The target is a SnoaL-like polyketide cyclase from Pseudomonadota: MSDNANIQLARRWFEDVWNRRHDATVHELLHAEAVGHLEGADVHGVNEFLAARAALLGAFPDLRVTLESVIGQGDDVVVRWSATATHRGADLGLAPSNRAVGFRGISWFRFADGRIVEGWDAWNQGGLLASLQAVA

The starting binder is a nanobody (VHH): DVQLVESGGGLVQPGGSLRLSCAASGDDIRVVSAGWYRQAPGKQRELVATIGFFNEINYADSVKGRFTISRDNAKNTVYLQMNSLRPEDTAVYYCNARVLTDTDDKENYWGQGTLVTVSS

Predicted structure:
């Protein structure tokens, strides 16, 4: 039963936090001492996660995430996702290009007592940013 | 109610080193990105270095290889390690940070500056 419960929490995380931008879900699902191993930075706790999300959404305000597959075992859930966005903001250090982009990744969540205690993201953030910097 | 406080400036001989710090304070504060700028007497403020949330680092050509920007998110603090200092590095150094002040707003803040003097 915990596998199914944790899978539903991971689905809710992406929908509420990344697609709907519901900050209350961050406070509810993220352990106060959680560690997120994001591409390019570790984040500790709610406030650091919110700053990381603000940086990404500040570059890609229309970001939408689609869950392609969700697999769970015990306290672990792994999500294979894809995303679409438009580069309309400058928060990642690049002037807005207005280019439509798509990318994909995998996120690993470790749960304890219905909360995320640790997470790992793997996606080609560096390649995306380099492509937006290059003229083609 | 965010404040940025620079420290670490001073008088140093050519070839010396200084480490500048910029501490952000305030309620529920979250630094998204930050940078160091400098202004010499009679000159325009110029960019020295920037650092994004995901360590997107840029340096002015005049400081590449000598200066290193870094950040400590737990302390809401940004650093500038300045090595191999030259008289032309003499300036007031300012911290700028883009700060998320609550869940909805990002604002730019400037510190009051810290003086660096490089002379023999």
């Amino acid at each position: 039963m915990s596998d199914n419960a944790n899978i539903q929490l991971a689905r809710r995380w992406f929908e509420d936090v990344w697609n709907r931008r519901h900050d209350a879900t961050v406070h509810e699902l993220l352990h106060a001492e959680a560690v997120g191993h994001l591409e390019g930075a570790d984040v500790h706790g709610v406030n650091e996660f919110l700053a990381a999300r603000a940086a990404l959404l500040g570059a890609f305000p229309d970001l939408r995430v689609t869950l392609e597959s969700v697999i769970g075992q015990g306290d672990d859930v792994v999500v294979r996702w894809s995303a679409t966005a438009t580069h309309r903001g400058a928060d990642l250090g690049l002037a807005p290009s207005n280019r439509a982009v798509g990318f994909r990744g995998i996120s690993w969540f470790r749960f304890a007592d219905g909360r995320i205690v640790e997470g790992w993201d793997a996606w080609n953030q560096g390649g995306l940013l380099a492509s937006l910097q290059a003229v083609a | 109610d965010v404040q940025l406080v620079e420290s670490g400036g001073g008088l140093v001989q050519p070839g010396g080193s200084l480490r500048l710090s910029c501490a952000a304070s305030g309620d529920d504060i979250r630094v998204v990105s930050a940078g160091w700028y400098r202004q010499a007497p009679g000159k325009q403020r110029e960019l020295v270095a920037t650092i994004g949330f995901f360590n997107e680092i840029n340096y002015a050509d005049s400081v590449k290889g000598r200066f290193t920007i870094s950040r400590d998110n737990a302390k809401n603090t940004v650093y500038l390690q300045m090595n191999s200092l030259r008289p032309e590095d003499t300036a007031v150094y300012y911290c700028n940070a883009r700060v998320l002040t609550d869940t909805d707003d990002k604002e730019n803040y400037w510190g009051q500056g810290t003086l660096v003097t490089v002379s023999s």

The site centres on a target helix running through Asn47 to Leu56, where Ala51, Ala52, Ala54 and Ala55 offer a nonpolar surface. Nearby on the target lie Gly40, Ala41, Val43 and a loop carrying Asp91 and Leu92. The starting nanobody reaches the site with all three of its CDR loops. Numbering is sequential along each chain and follows no antibody scheme. All structures and outcomes here are computed, and none is measured in a lab. Each variant is made from the current lead, the best design so far.

The predicted effect of Asn55 to Tyr on binding, judged against the starting design, is about neutral. In CDR2, the asparagine hydrogen bonds to the backbone of target Gly40, whereas the tyrosine rests against target Ala41. Binder Leu100 also loses contact with target Ala54. The new packing may offset these losses, but the edit is not kept.

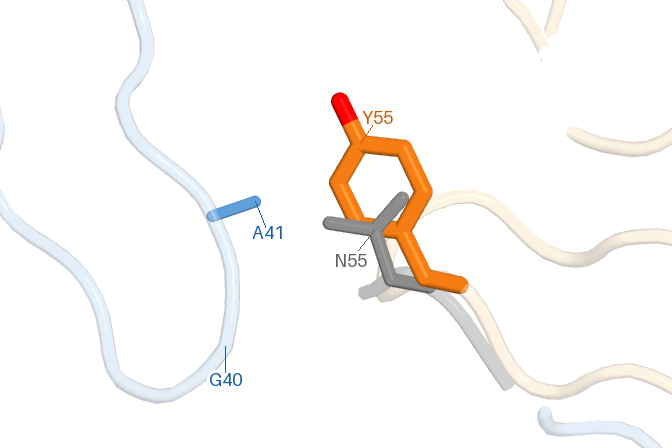
Asn55 to Tyr is shown with the old side chain in gray, the new one in orange, and target Gly40 and Ala41 in blue. The close-ups each come from a single predicted structure, whose polar contacts are dashed; some don't hold up in repeat predictions, and the text doesn't count them.

Modelled binding by the variant combining Asp28 to Glu, Arg30 to Leu and Arg98 to Tyr trails that of the current lead. In CDR1, position 28 loses its hydrogen bond to target Asn47, and position 30 trades target Leu50 for Glu48 while staying against Asn47 and Ala51. In CDR3, the uncharged tyrosine cannot replace the arginine's salt bridge to target Asp91. Binder Asn58 gains a hydrogen bond to the backbone of target Gly93, and binder Leu100 leaves target Ala54. The lost polar contacts are a plausible cause, though no single edit can be blamed. All three are dropped.

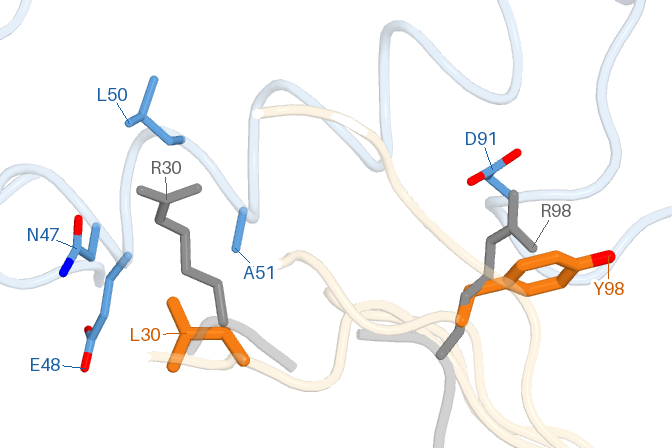
Arg30 to Leu and Arg98 to Tyr are shown with target Asn47, Glu48, Leu50, Ala51 and Asp91.

Ile57 to Ala is predicted to render the binder neither more nor less potent. This CDR2 position has no stable contact with the target in either form, which probably explains its tolerance. Elsewhere, binder Glu56 reaches target Leu129 and binder Leu100 leaves target Ala54. Ile57 stays.

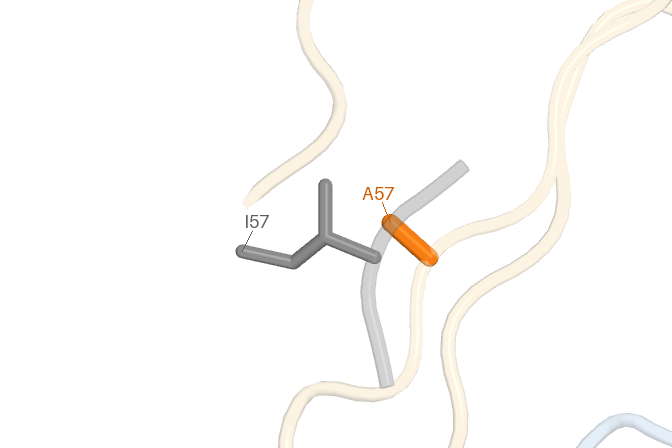
Ile57 to Ala is shown with no target residue close enough to draw.

The binder is next altered by Phe53 to Ser, and its modelled grip on the target loosens greatly. The CDR2 phenylalanine covers target Ala41, Val43, Ala51, Ala52 and Ala55, and with serine the binder cannot be placed reliably. A broad ring suits a patch of small nonpolar side chains, which a short polar residue would presumably leave uncovered. Phe53 stays.

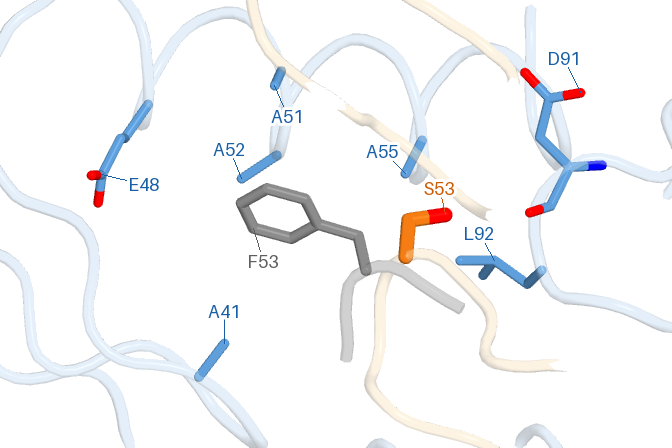
Phe53 to Ser is laid onto the earlier design's pose, among target residues including Ala41, Ala51, Ala52 and Ala55.

Adding Thr103 to Asp is expected to make binding tighter. The CDR3 threonine hydrogen bonds to target Asp23, while the aspartate has no lasting partner on the target, so the contacts do not explain the gain. This variant becomes the current lead.

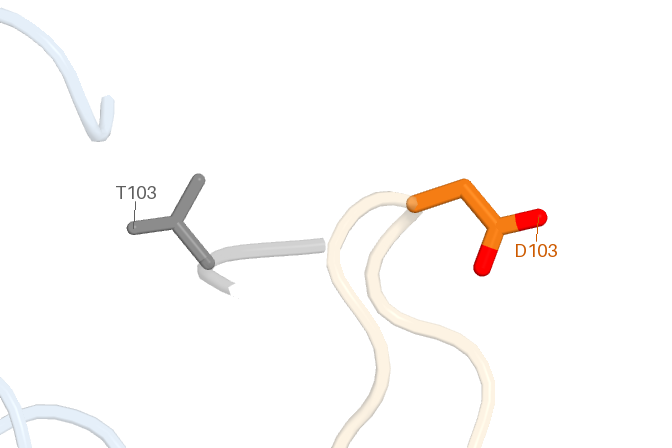
Thr103 to Asp is shown with the old binder laid onto the new pose and no target residue near enough to draw.

Where Asn55 is changed to Ala, predicted affinity falls sharply. In the current lead the asparagine only grazes target Gly40, and alanine loses even that, although binder Arg30 and Arg98 gain packing against target Ala51 and Asp91, respectively. These small changes hardly account for the drop. Since tyrosine is tolerated here in the starting design, the position may need something larger than alanine. The edit is dropped.

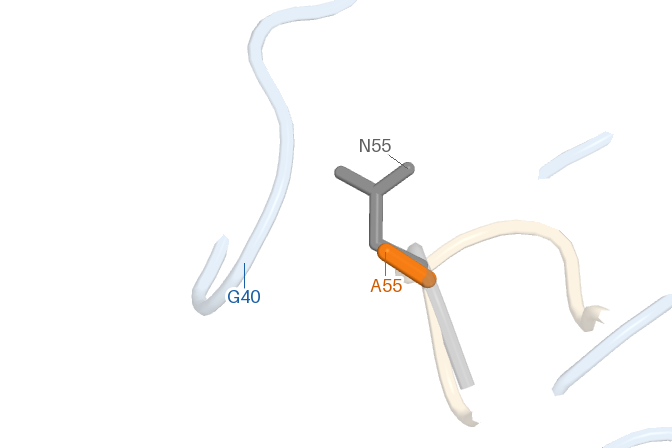
Asn55 to Ala is shown beside target Gly40.

The computed effect of Ile29 to Ser, judged against the current lead, is an improvement in binding. The CDR1 isoleucine just brushes target Asn47, and the serine makes no consistent contact. A smaller, polar residue may let the loop settle more comfortably, but the contacts offer no direct reason. Ser29 joins Asp103 in the current lead.

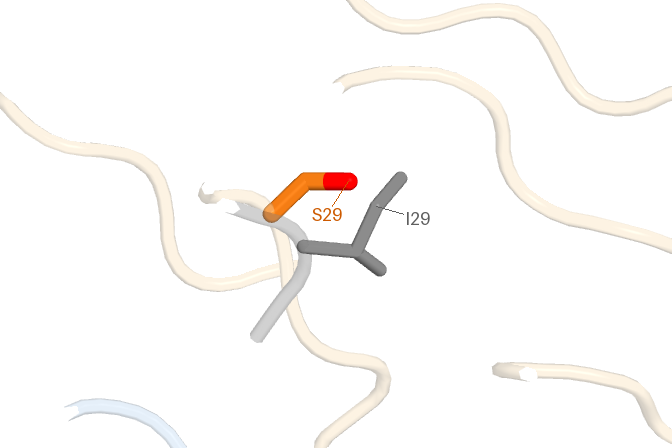
Ile29 to Ser is shown with no target residue in drawing range.

Predicted binding by the Arg30 to Tyr variant falls short of the current lead's. Arginine lies against target Asn47 and Ala51, and tyrosine retains only Asn47. A rigid ring may follow the helix surface less well than a long, flexible side chain. Arg30 stays.

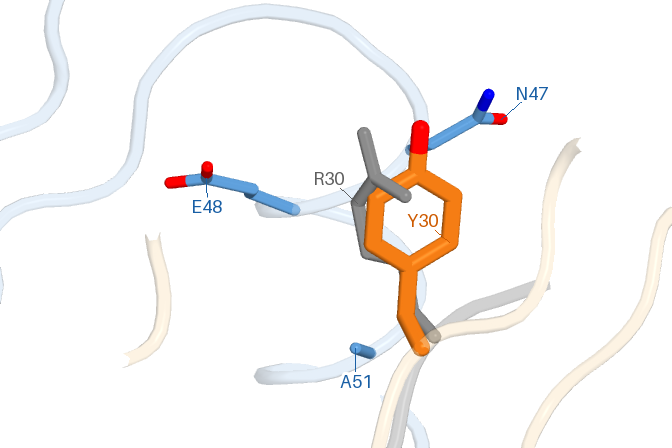
Arg30 to Tyr is shown with target Asn47, Glu48 and Ala51.

Asp28 to Gly renders the binder more potent in the prediction. By this stage the aspartate has only a glancing contact with target Asn47. Glycine has no stable contact itself, but its binder neighbours Ser29 and Arg30 both gain hydrogen bonds to that asparagine. Glycine's backbone freedom may help CDR1 bring them into position. The edit is carried forward.

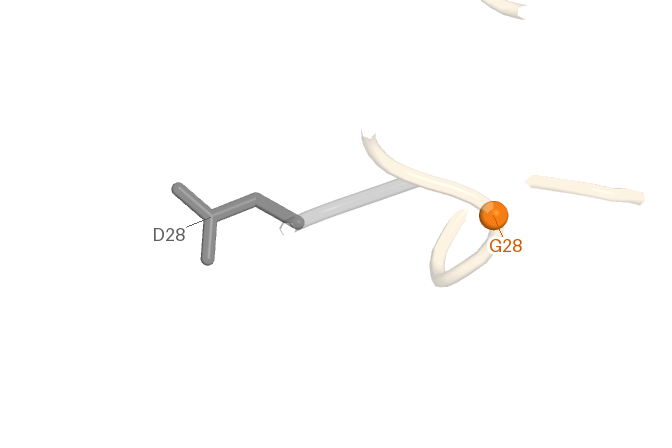
Asp28 to Gly is shown with the old binder laid onto the new pose and no target residue close enough to include.

The new lead is altered by Arg30 to Leu, this time alone, and its predicted grip becomes much looser. Leucine sits against target Glu48 and Ala51, giving up the arginine's packing and hydrogen bond with target Asn47. Binder Ser29 also loses its bond to Asn47, and binder Val32 leaves target Ala51. A leucine side chain cannot donate a hydrogen bond, and the swap seems to unsettle the neighbouring parts of CDR1. It is not kept.

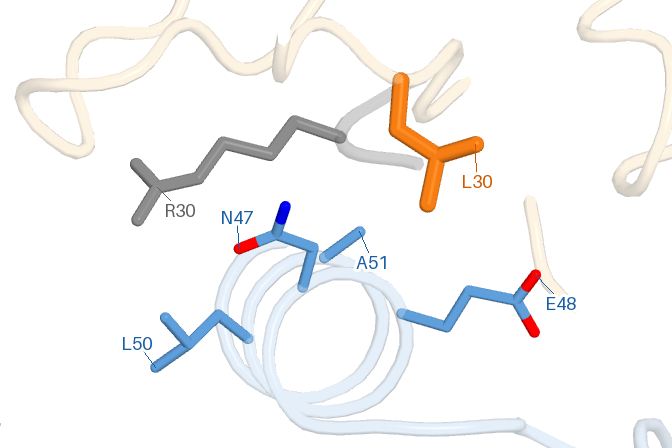
Arg30 to Leu is shown with target Asn47, Glu48, Leu50 and Ala51.

Adding Phe54 to Asn is expected to make binding far weaker. This second CDR2 ring nestles among target Leu38, Gly40, Ala41, Ala52, Leu56 and Leu92. With asparagine, no dependable binding arrangement emerges, probably because a small amide cannot fill such a nonpolar hollow. Phe54 stays.

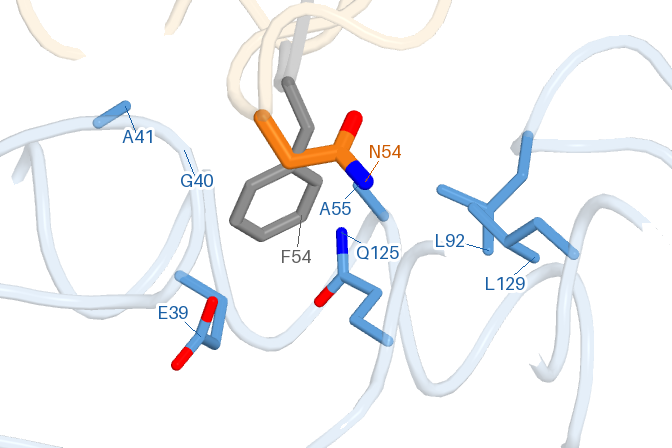
Phe54 to Asn is shown among target residues including Gly40, Ala41, Ala55, Leu92 and Gln125.

Where Phe54 is changed to Tyr, modelled affinity is roughly preserved. Tyrosine keeps target Ala52 and Leu92, exchanges the other contacts for target Ala55 and Gln125, and hydrogen bonds to the Ala52 backbone. Retaining an aromatic ring appears to be enough, with no net benefit from the added bond. The current lead keeps phenylalanine.

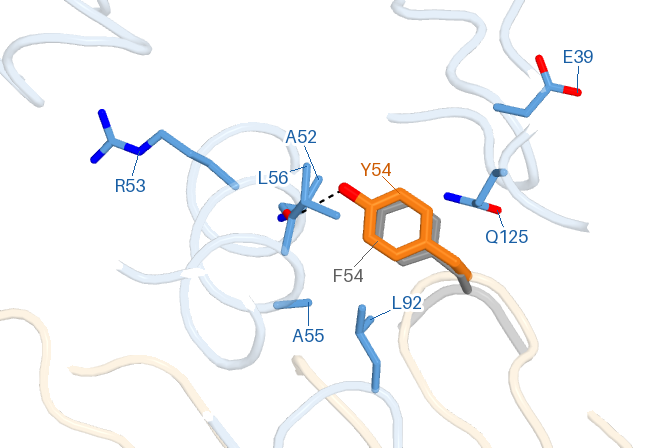
Phe54 to Tyr is shown among target residues including Ala52, Ala55, Leu56, Leu92 and Gln125.

The joint effect of Ser29 to Asn, Glu56 to Val and Lys106 to Leu on predicted binding is an improvement over the current lead. Asn29 leans on target Asn47, replacing the serine's hydrogen bond there and its backbone bond to target Glu48. In CDR2, position 56 shifts from target Leu92 to Gly93 and Leu94, a nonpolar stretch that suits valine. In CDR3, the lysine's packing and backbone hydrogen bond with target Ala54 and its salt bridge to target Asp91 give way to faint leucine contacts with both. Binder Arg98 gains packing against Asp91, while binder Phe54 loses target Leu38. The new packing may outweigh the lost polar bonds, but the credit cannot be divided among the edits. All three are carried forward.

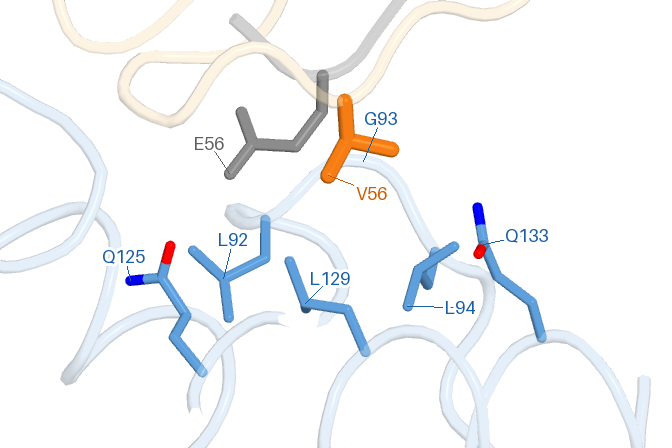
Glu56 to Val is shown among target residues including Leu92, Gly93 and Leu94.

Computed binding by the Phe54 to Met variant lags far behind that of the current lead. Phenylalanine here touches target Gly40, Ala41, Ala52, Ala55, Leu56, Leu92 and Gln125, of which methionine retains only Leu56 and Gln125. Binder Phe53 also comes away from target Ala41. Methionine is nonpolar too, so the flat, broad shape of the ring seems to matter as well. The edit is dropped.

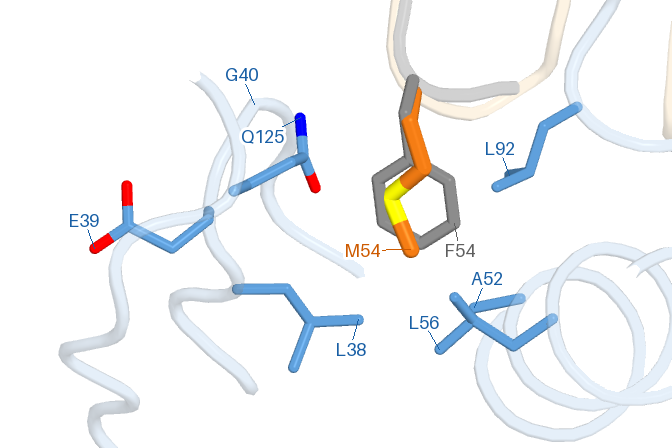
Phe54 to Met is shown among target residues including Gly40, Ala52, Leu56, Leu92 and Gln125.

Phe54 to Asn, repeated on the current lead, is predicted to render the binder far less potent. The ring's contacts, spanning target Gly40, the helix and Leu92, again give way to a complex that cannot be modelled with confidence. The intervening edits apparently do not relieve the need for an aromatic residue here. Phe54 stays.

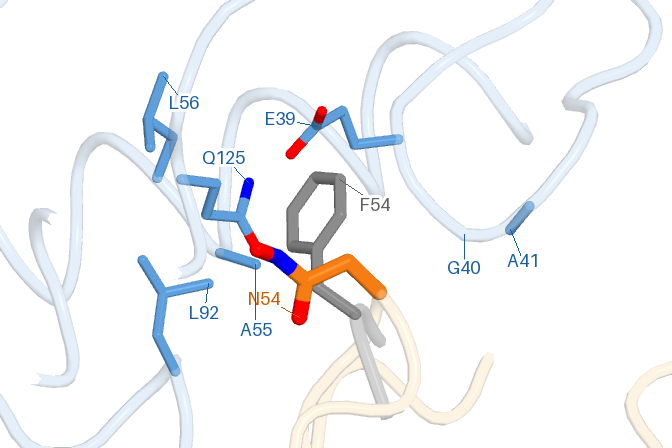
Phe54 to Asn is shown among target residues including Gly40, Ala41, Ala55, Leu56 and Leu92.

The best design overall carries Asp28 to Gly, Ile29 to Asn (by way of Ser), Glu56 to Val, Thr103 to Asp and Lys106 to Leu. It is predicted to bind far better than the start, with a confidently modelled interface. Its sequence is: DVQLVESGGGLVQPGGSLRLSCAASGDGNRVVSAGWYRQAPGKQRELVATIGFFNVINYADSVKGRFTISRDNAKNTVYLQMNSLRPEDTAVYYCNARVLTDDDDLENYWGQGTLVTVSS

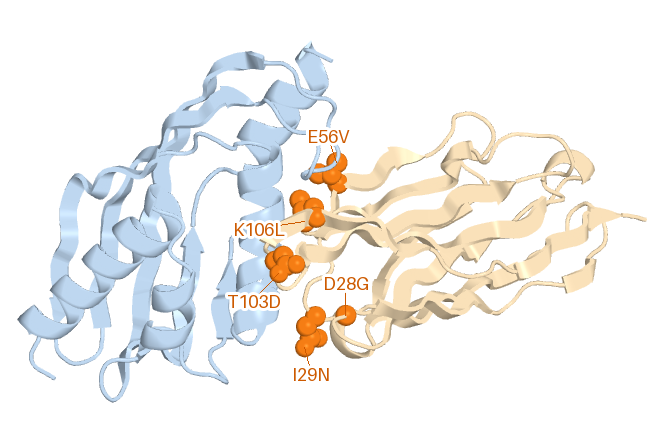
The whole final complex is shown with the target in pale blue, the binder in pale orange, and side chains that differ from the start as orange spheres.

Against this target, the predictions favor two aromatic residues in CDR2. Binder Phe53 covers target Ala41, Val43, Ala51 and Ala52, and binder Phe54, for which tyrosine can stand in, fits between the target helix, Gly40 and Leu92. In CDR1 they favor Arg30 hydrogen bonded to target Asn47, with glycine at 28 and a small polar residue at 29. The best design also pairs binder Arg98 with target Asp91, lays binder Val32 and Leu100 on the helix, and sets binder Val56 and Asn58 against the target loop around Gly93, though none of these is tested alone. Aspartate is favored over threonine at binder position 103 for no evident reason, and binder Asp104 remains close to the like charge of target Asp23. The binder edits to avoid, on these predictions, are serine at 53, asparagine or methionine at 54, alanine at 55, and leucine or tyrosine at 30.